Nanobody swaps against a helix-turn-helix protein from Candidatus Kentron

The binder covered a helical face of the target, a strand near its C-terminus and parts of its N-terminal region. The target was a helix-turn-helix protein, or possibly one domain of it, from an unclassified Candidatus Kentron. Nothing was measured in a lab: all structures and effects on binding were computed predictions.

Target: MIPHVLRLTGCPPPKKPLQPARNTHPIVRRIFLEANEMGWTRRRLAYEMNVDTRTIRRWERGEGLMPRIDQVAGILERMGLSLGVEDA

Starting nanobody, numbered sequentially: QVQLQESGGGLVQAGGSLRLSCAASGSISSINTRGWYRQAPGKLRELVAAILSLGILLYADSVKGRFTISRDNAKNTVYLQMNSLKAEDTAVYYCNALRRQNHIPQDYWGQGTQVTVSS

Predicted starting complex, target first:
């Protein structure tokens, strides 16, 4: 459960929101949290990332290979987000 | 626990600038992500900008090039410099912090600061 995040779609939150393990890389965890904000199911996220739902579950648990950088950039773009690098 | 205190909101004319600040205090050593969200009446809450560990930044496409997130680690403060403000930027802005070291997710939120952009 995401105790301090409000759903903004006017729909009740999904019964089983995505719950990335706390050892998951921060950008992967942010993707899952943003999917929850958008009301996306695990199936919807898998569709948008063009992977199997089992792959999403592995990433959610912090298991197996990390997503490739092109997969990360692609899903962020679909969420209306852009990557940058902090100035030194 | 973690306390977040926002400041710097207010009323500004379109085309103007504001700088928001979010000072963090308390048990902050395990915080790995700081960010800003906003919510306008009748609209979805959206991520505006975030700093991840290792200096990776995220920006909403609607603010890219106009807003800049930055931090001052010595002051445990994150800033949002907002330039070229538009009426569509009118919202309550919340700062957010994520802790990574617990198996129970811990999000921390400020109380919000109003930004109003007049035409």

At the start, the binder's CDR2 ran along the target's strand, with backbone hydrogen bonds to S82, G84 and neighbouring E86. The binder's framework residue Y37 hydrogen-bonded to the target's helical R30 and E34. Each trial altered the running best, initially this design.

The first trial was D107R in CDR3, where the aspartate only grazed the target's V5. The swap was expected to help and was kept. The arginine formed a salt bridge with the target's E37, although the binder's L98 lost its contact with target L33. A long, positive side chain probably suited the acidic patch of E34 and E37 better than a short, negative one.

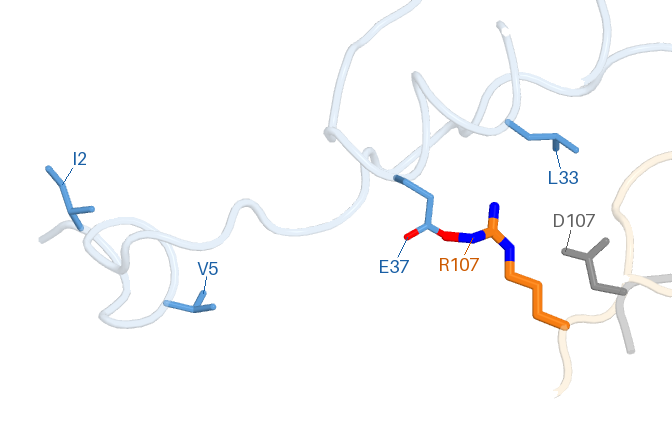
D107R near target V5, L33 and E37, with the old side chain gray, the new one orange and target residues blue. In every panel, a dashed line is a polar contact in that particular model; the text goes by what most predictions agree on, which may be fewer bonds.

A50W replaced a CDR2 alanine that lay just within reach of the target's R30. It was expected to hurt badly and was dropped. The binder could no longer be placed reliably, perhaps because there was no room for an indole ring beside the helix.

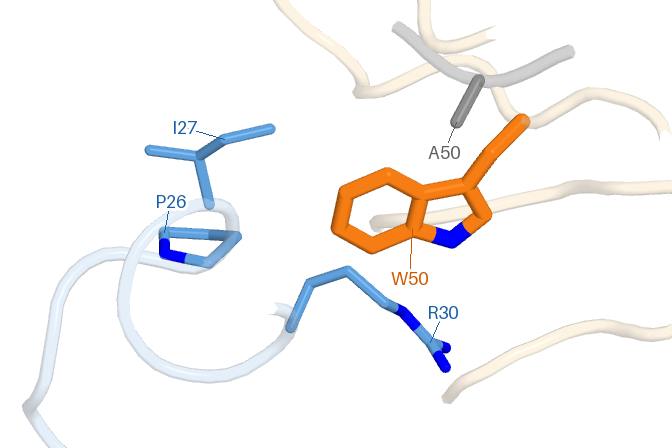
A50W with target P26, I27 and R30.

L57R changed a CDR2 leucine that lay across the target's G84, V85 and E86 and made a backbone hydrogen bond to G84. This was expected to hurt, so leucine stayed. Arginine preserved the backbone bond but lost the side-chain packing, and target E86 lost its links to the binder's G55 and R71. Nonpolar cover over the strand apparently mattered more than a positive charge near the glutamate.

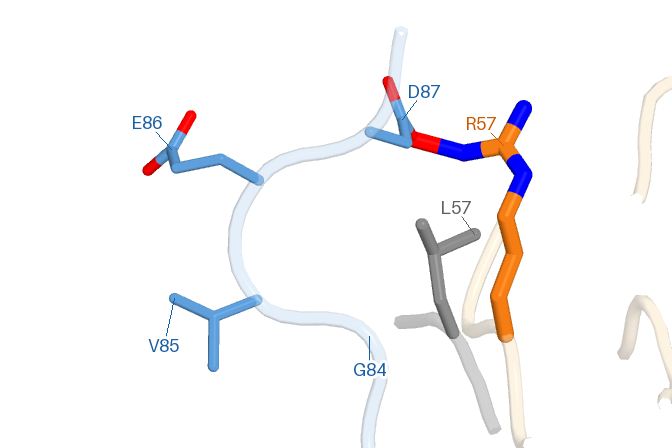
L57R with target G84, V85, E86 and D87.

Y59H altered a CDR2 residue whose backbone paired with that of the target's S82. Little change was expected, and the swap was not adopted. Histidine made the same bond, as suits a contact that runs through the main chain.

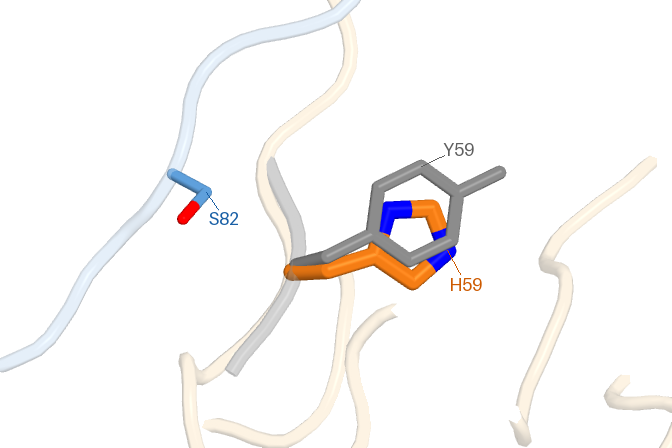
Y59H with target S82.

The next trial combined S53W/L58N in CDR2 with H103S in CDR3. S53 had brushed the target's P26, L58 had rested against R30 and L83, and H103 had lightly met Q19 and P20. Together they were expected to hurt severely and were discarded. No dependable complex emerged. A polar amide in the nonpolar seat of L58 was a plausible cause, though no swap was isolated.

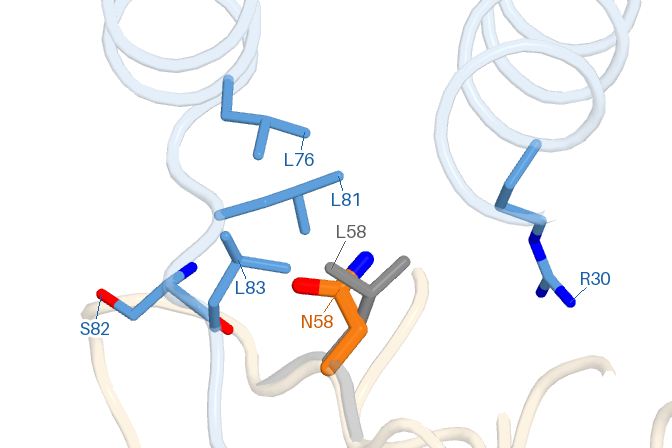
L58N, laid onto the earlier design's pose, with target R30, L76, L81, S82 and L83.

In L52N/Y59F, both in CDR2, the leucine had nestled against the target's P26, I27 and R30, while the tyrosine supplied the backbone bond to S82. The pair was expected to hurt greatly and was left behind, with the binding geometry uncertain. Since position 59 had tolerated histidine, suspicion fell more on asparagine, which gave up leucine's greasy surface.

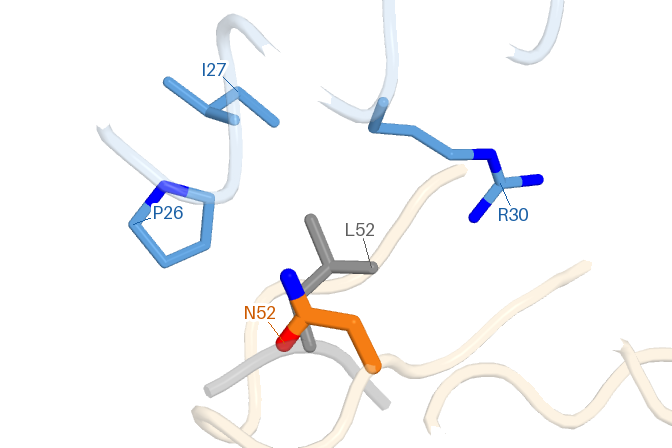
L52N with target P26, I27 and R30.

S53I/H103W/I104R changed two residues with marginal contacts, S53 at the target's P26 and H103 at Q19 and P20, along with CDR3's I104, which leaned on Q19. The set was expected to hurt heavily and was rejected. Without a trustworthy model of the complex, the effects of added bulk and added charge could not be separated.

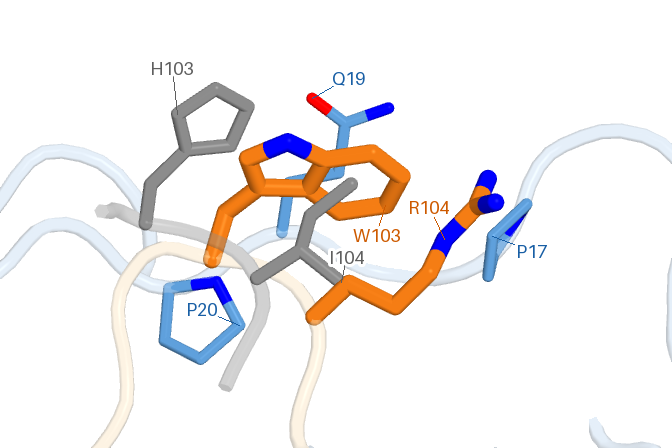
H103W and I104R with target P17, Q19 and P20.

S53N/I56N put two amides into CDR2, where the serine skimmed the target's P26 and the isoleucine lay against I27. These swaps, expected to hurt a great deal, were not retained. The binder found no convincing placement, possibly because the nonpolar P26 and I27 offered the amides little to bond with.

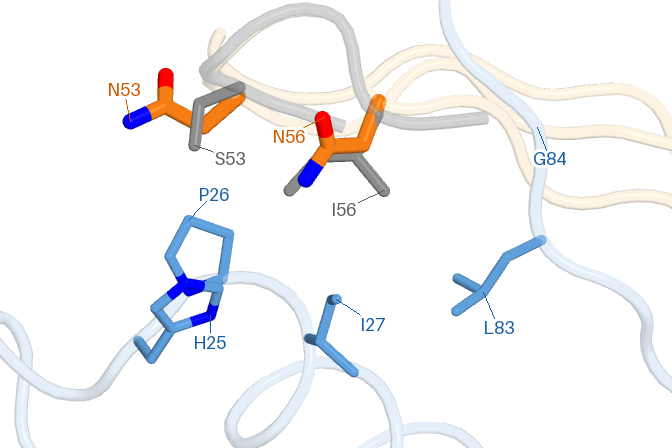
I56N and S53N, laid onto the earlier design's pose, with target H25, P26, I27, L83 and G84.

S53L/L54I/I104H revisited the serine near the target's P26, and also replaced L54, which sat against that proline, and I104, which met Q19. The combination was expected to hurt and was set aside. Neither L53 nor H104 held a consistent contact, and I54 only grazed the target's H25. Losing two packing contacts probably accounted for the decline.

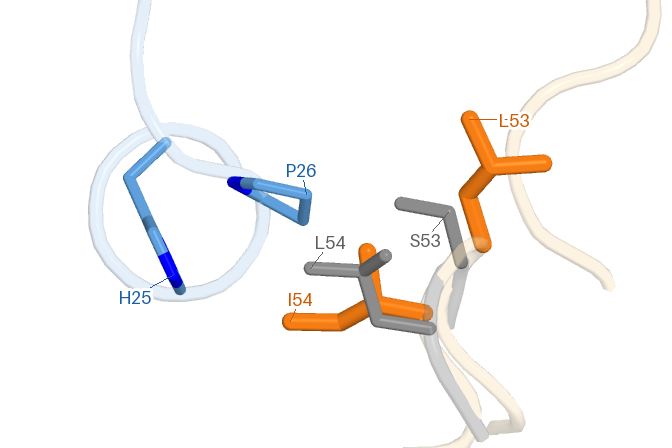
L54I and S53L with target H25 and P26.

L52D returned to the leucine against the target's P26, I27 and R30. This swap was expected to help, and it entered the running best. Aspartate gave up the first two contacts but formed a salt bridge with R30, which lost its hydrogen bond to the binder's Y37. Pairing with the arginine seemed to more than repay the lost nonpolar surface.

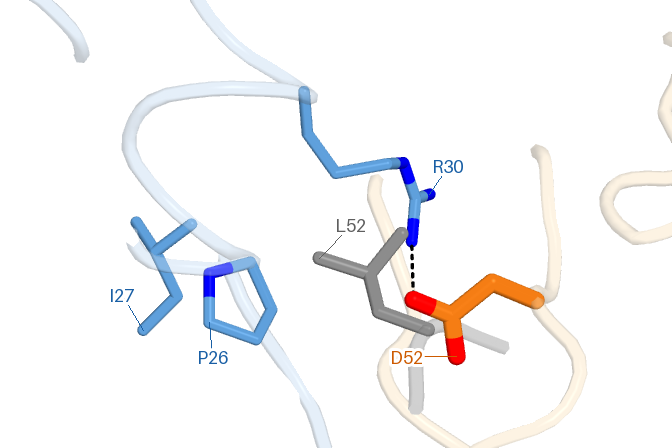
L52D with target P26, I27 and R30.

D52N then exchanged that aspartate, salt-bridged to the target's R30, for its neutral amide. It was expected to hurt sharply, so aspartate remained. The complex could not be modelled with confidence. Because the two side chains are nearly the same size, the result pointed to charge: leucine offered packing and aspartate an ion pair, while asparagine presumably supplied neither.

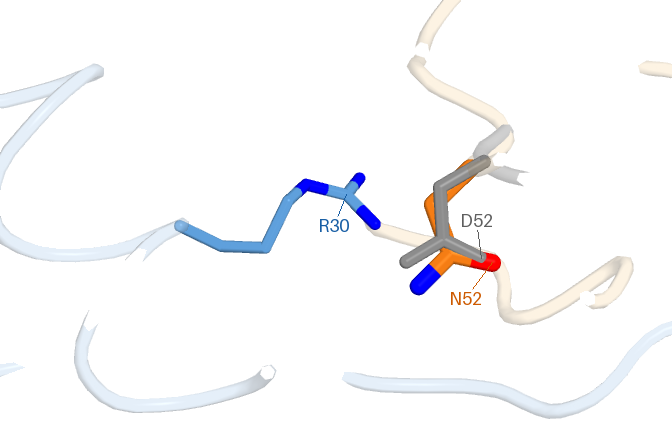
D52N, laid onto the earlier design's pose, with target R30.

L98Y/R100Y/N102G reworked CDR3. L98 had been at the fringe of the target's L33, R100 had sat close to the like-charged R22, and N102 had brushed that same arginine. The trio was expected to help and was carried forward. Y98 met L33 and hydrogen-bonded to E37. Y100 spread over P20, A21, R22 and R29 and bonded to the backbone of P20, while G102 stayed marginal. Replacing repulsion with an aromatic contact was a likely contributor, though not tested alone. The gain came despite binder D52 losing its salt bridge to R30 in this model.

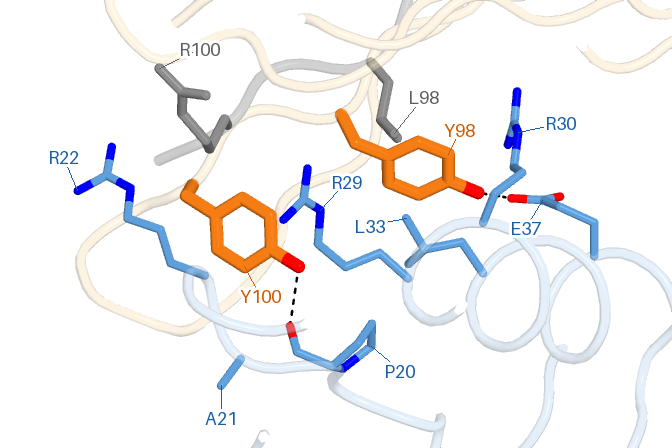
R100Y and L98Y with target P20, A21, R22, R29, R30, L33 and E37.

G55N added a side chain to the CDR2 glycine that paired through its backbone with the target's E86. It was expected to make no real difference, and glycine was retained. Asparagine hydrogen-bonded to E86, but the binder's R71 lost its salt bridge there, so one polar contact may simply have replaced another.

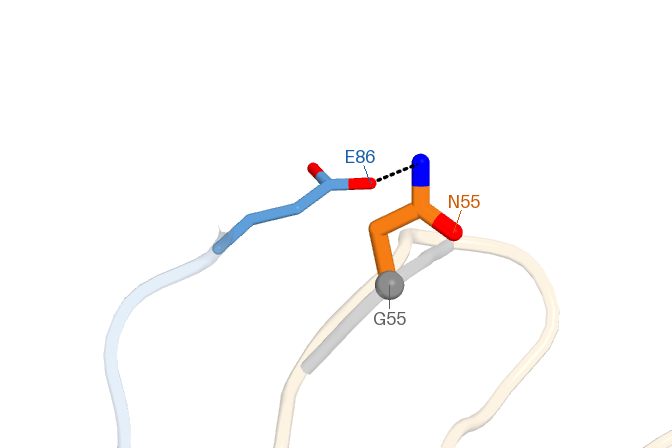
G55N with target E86.

L58Q/Y59T/Y98E touched three interface residues. L58 had lain among the target's R30, L76, L81 and L83, Y59 had paired with S82, and Y98 had contacted L33 and E37. Expected to hurt severely, the set was abandoned. No reliable arrangement was found. Glutamine among leucines, glutamate near E37 and the loss of the ring at 59 could each have contributed.

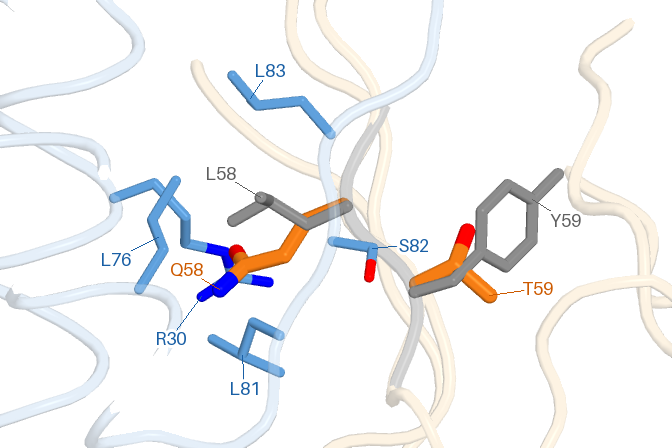
L58Q and Y59T, laid onto the earlier design's pose, with target R30, L76, L81, S82 and L83.

P105Y replaced a CDR3 proline resting on the target's Q19 and L33. Binding was expected to stay much the same, and the running best was unchanged. The new tyrosine hydrogen-bonded to Q19 and the P20 backbone and lay against P20, R29 and L33. However, the binder's Y100 lost its hold on P20, suggesting that the two rings competed for one site.

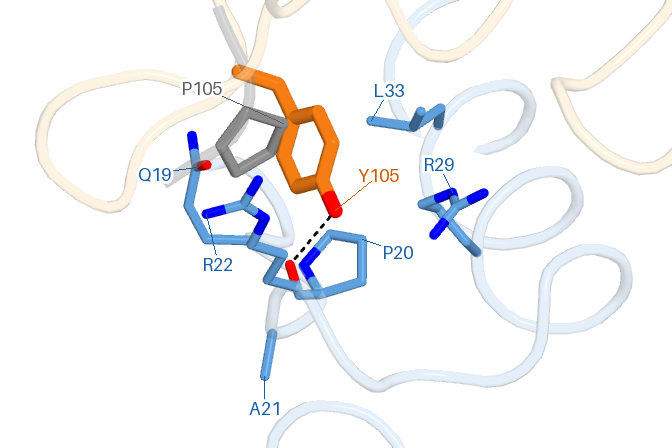
P105Y with target Q19, P20, A21, R22, R29 and L33.

Y98L/R99I restored leucine in place of the tyrosine that contacted the target's L33 and E37, and replaced a CDR3 arginine with no lasting target contact. The pair was expected to help and was adopted. L98 kept the L33 contact without the hydrogen bond, and I99 stayed clear of the target. Elsewhere, binder D52 regained its salt bridge to target R30, and the A50 backbone bonded to that arginine too. The local contacts did not explain the gain; a subtle change in how the binder sat may have.

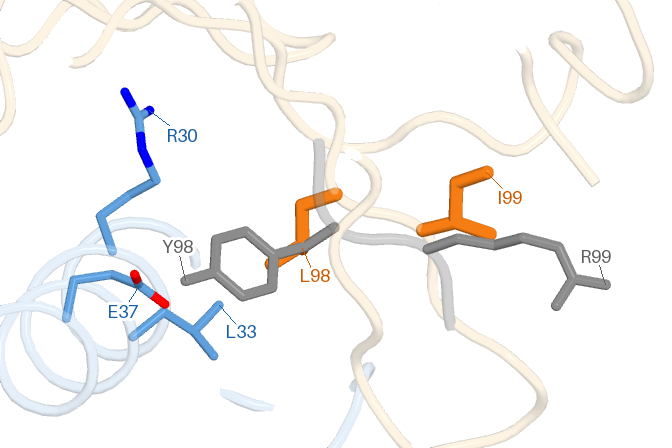
Y98L and R99I with target R30, L33 and E37.

That design, carrying L52D/R99I/R100Y/N102G/D107R, was the overall best. Its modelled interface was confident, and it was predicted to bind far better than the start.

Final nanobody: QVQLQESGGGLVQAGGSLRLSCAASGSISSINTRGWYRQAPGKLRELVAAIDSLGILLYADSVKGRFTISRDNAKNTVYLQMNSLKAEDTAVYYCNALIYQGHIPQRYWGQGTQVTVSS

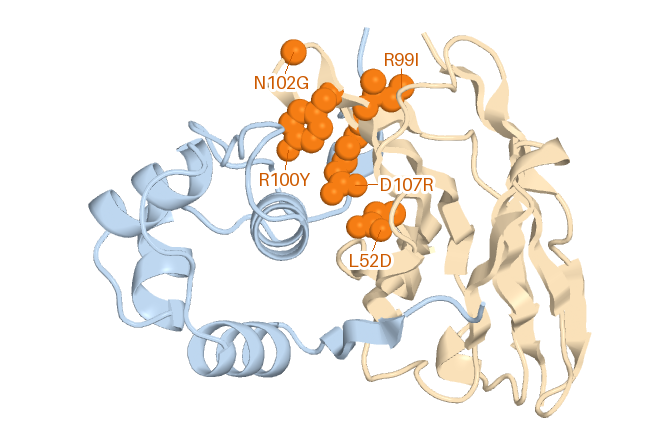
The final complex, target pale blue and binder pale orange, with side chains that differ from the start as orange spheres.

The predictions favored complementary charges on the target's helix: aspartate at binder position 52 for R30, and arginine at 107 for E34 and E37. Along the target's strand they favored backbone pairing through binder positions 55, 57 and 59, with leucine at 57 and, judging from combined swaps, at 58. Combined swaps also supported tyrosine at 100 over the target's P20 to R22, leucine at 98 against L33, and a nonpolar residue at 99. Extra contacts from 55 or 105 brought no predicted gain when they displaced existing ones. The predictions argued against tryptophan at 50, asparagine at 52 and arginine at 57. Less certainly, they disfavored polar residues at 56 or 58, glutamate at 98, and replacing S53 or I104.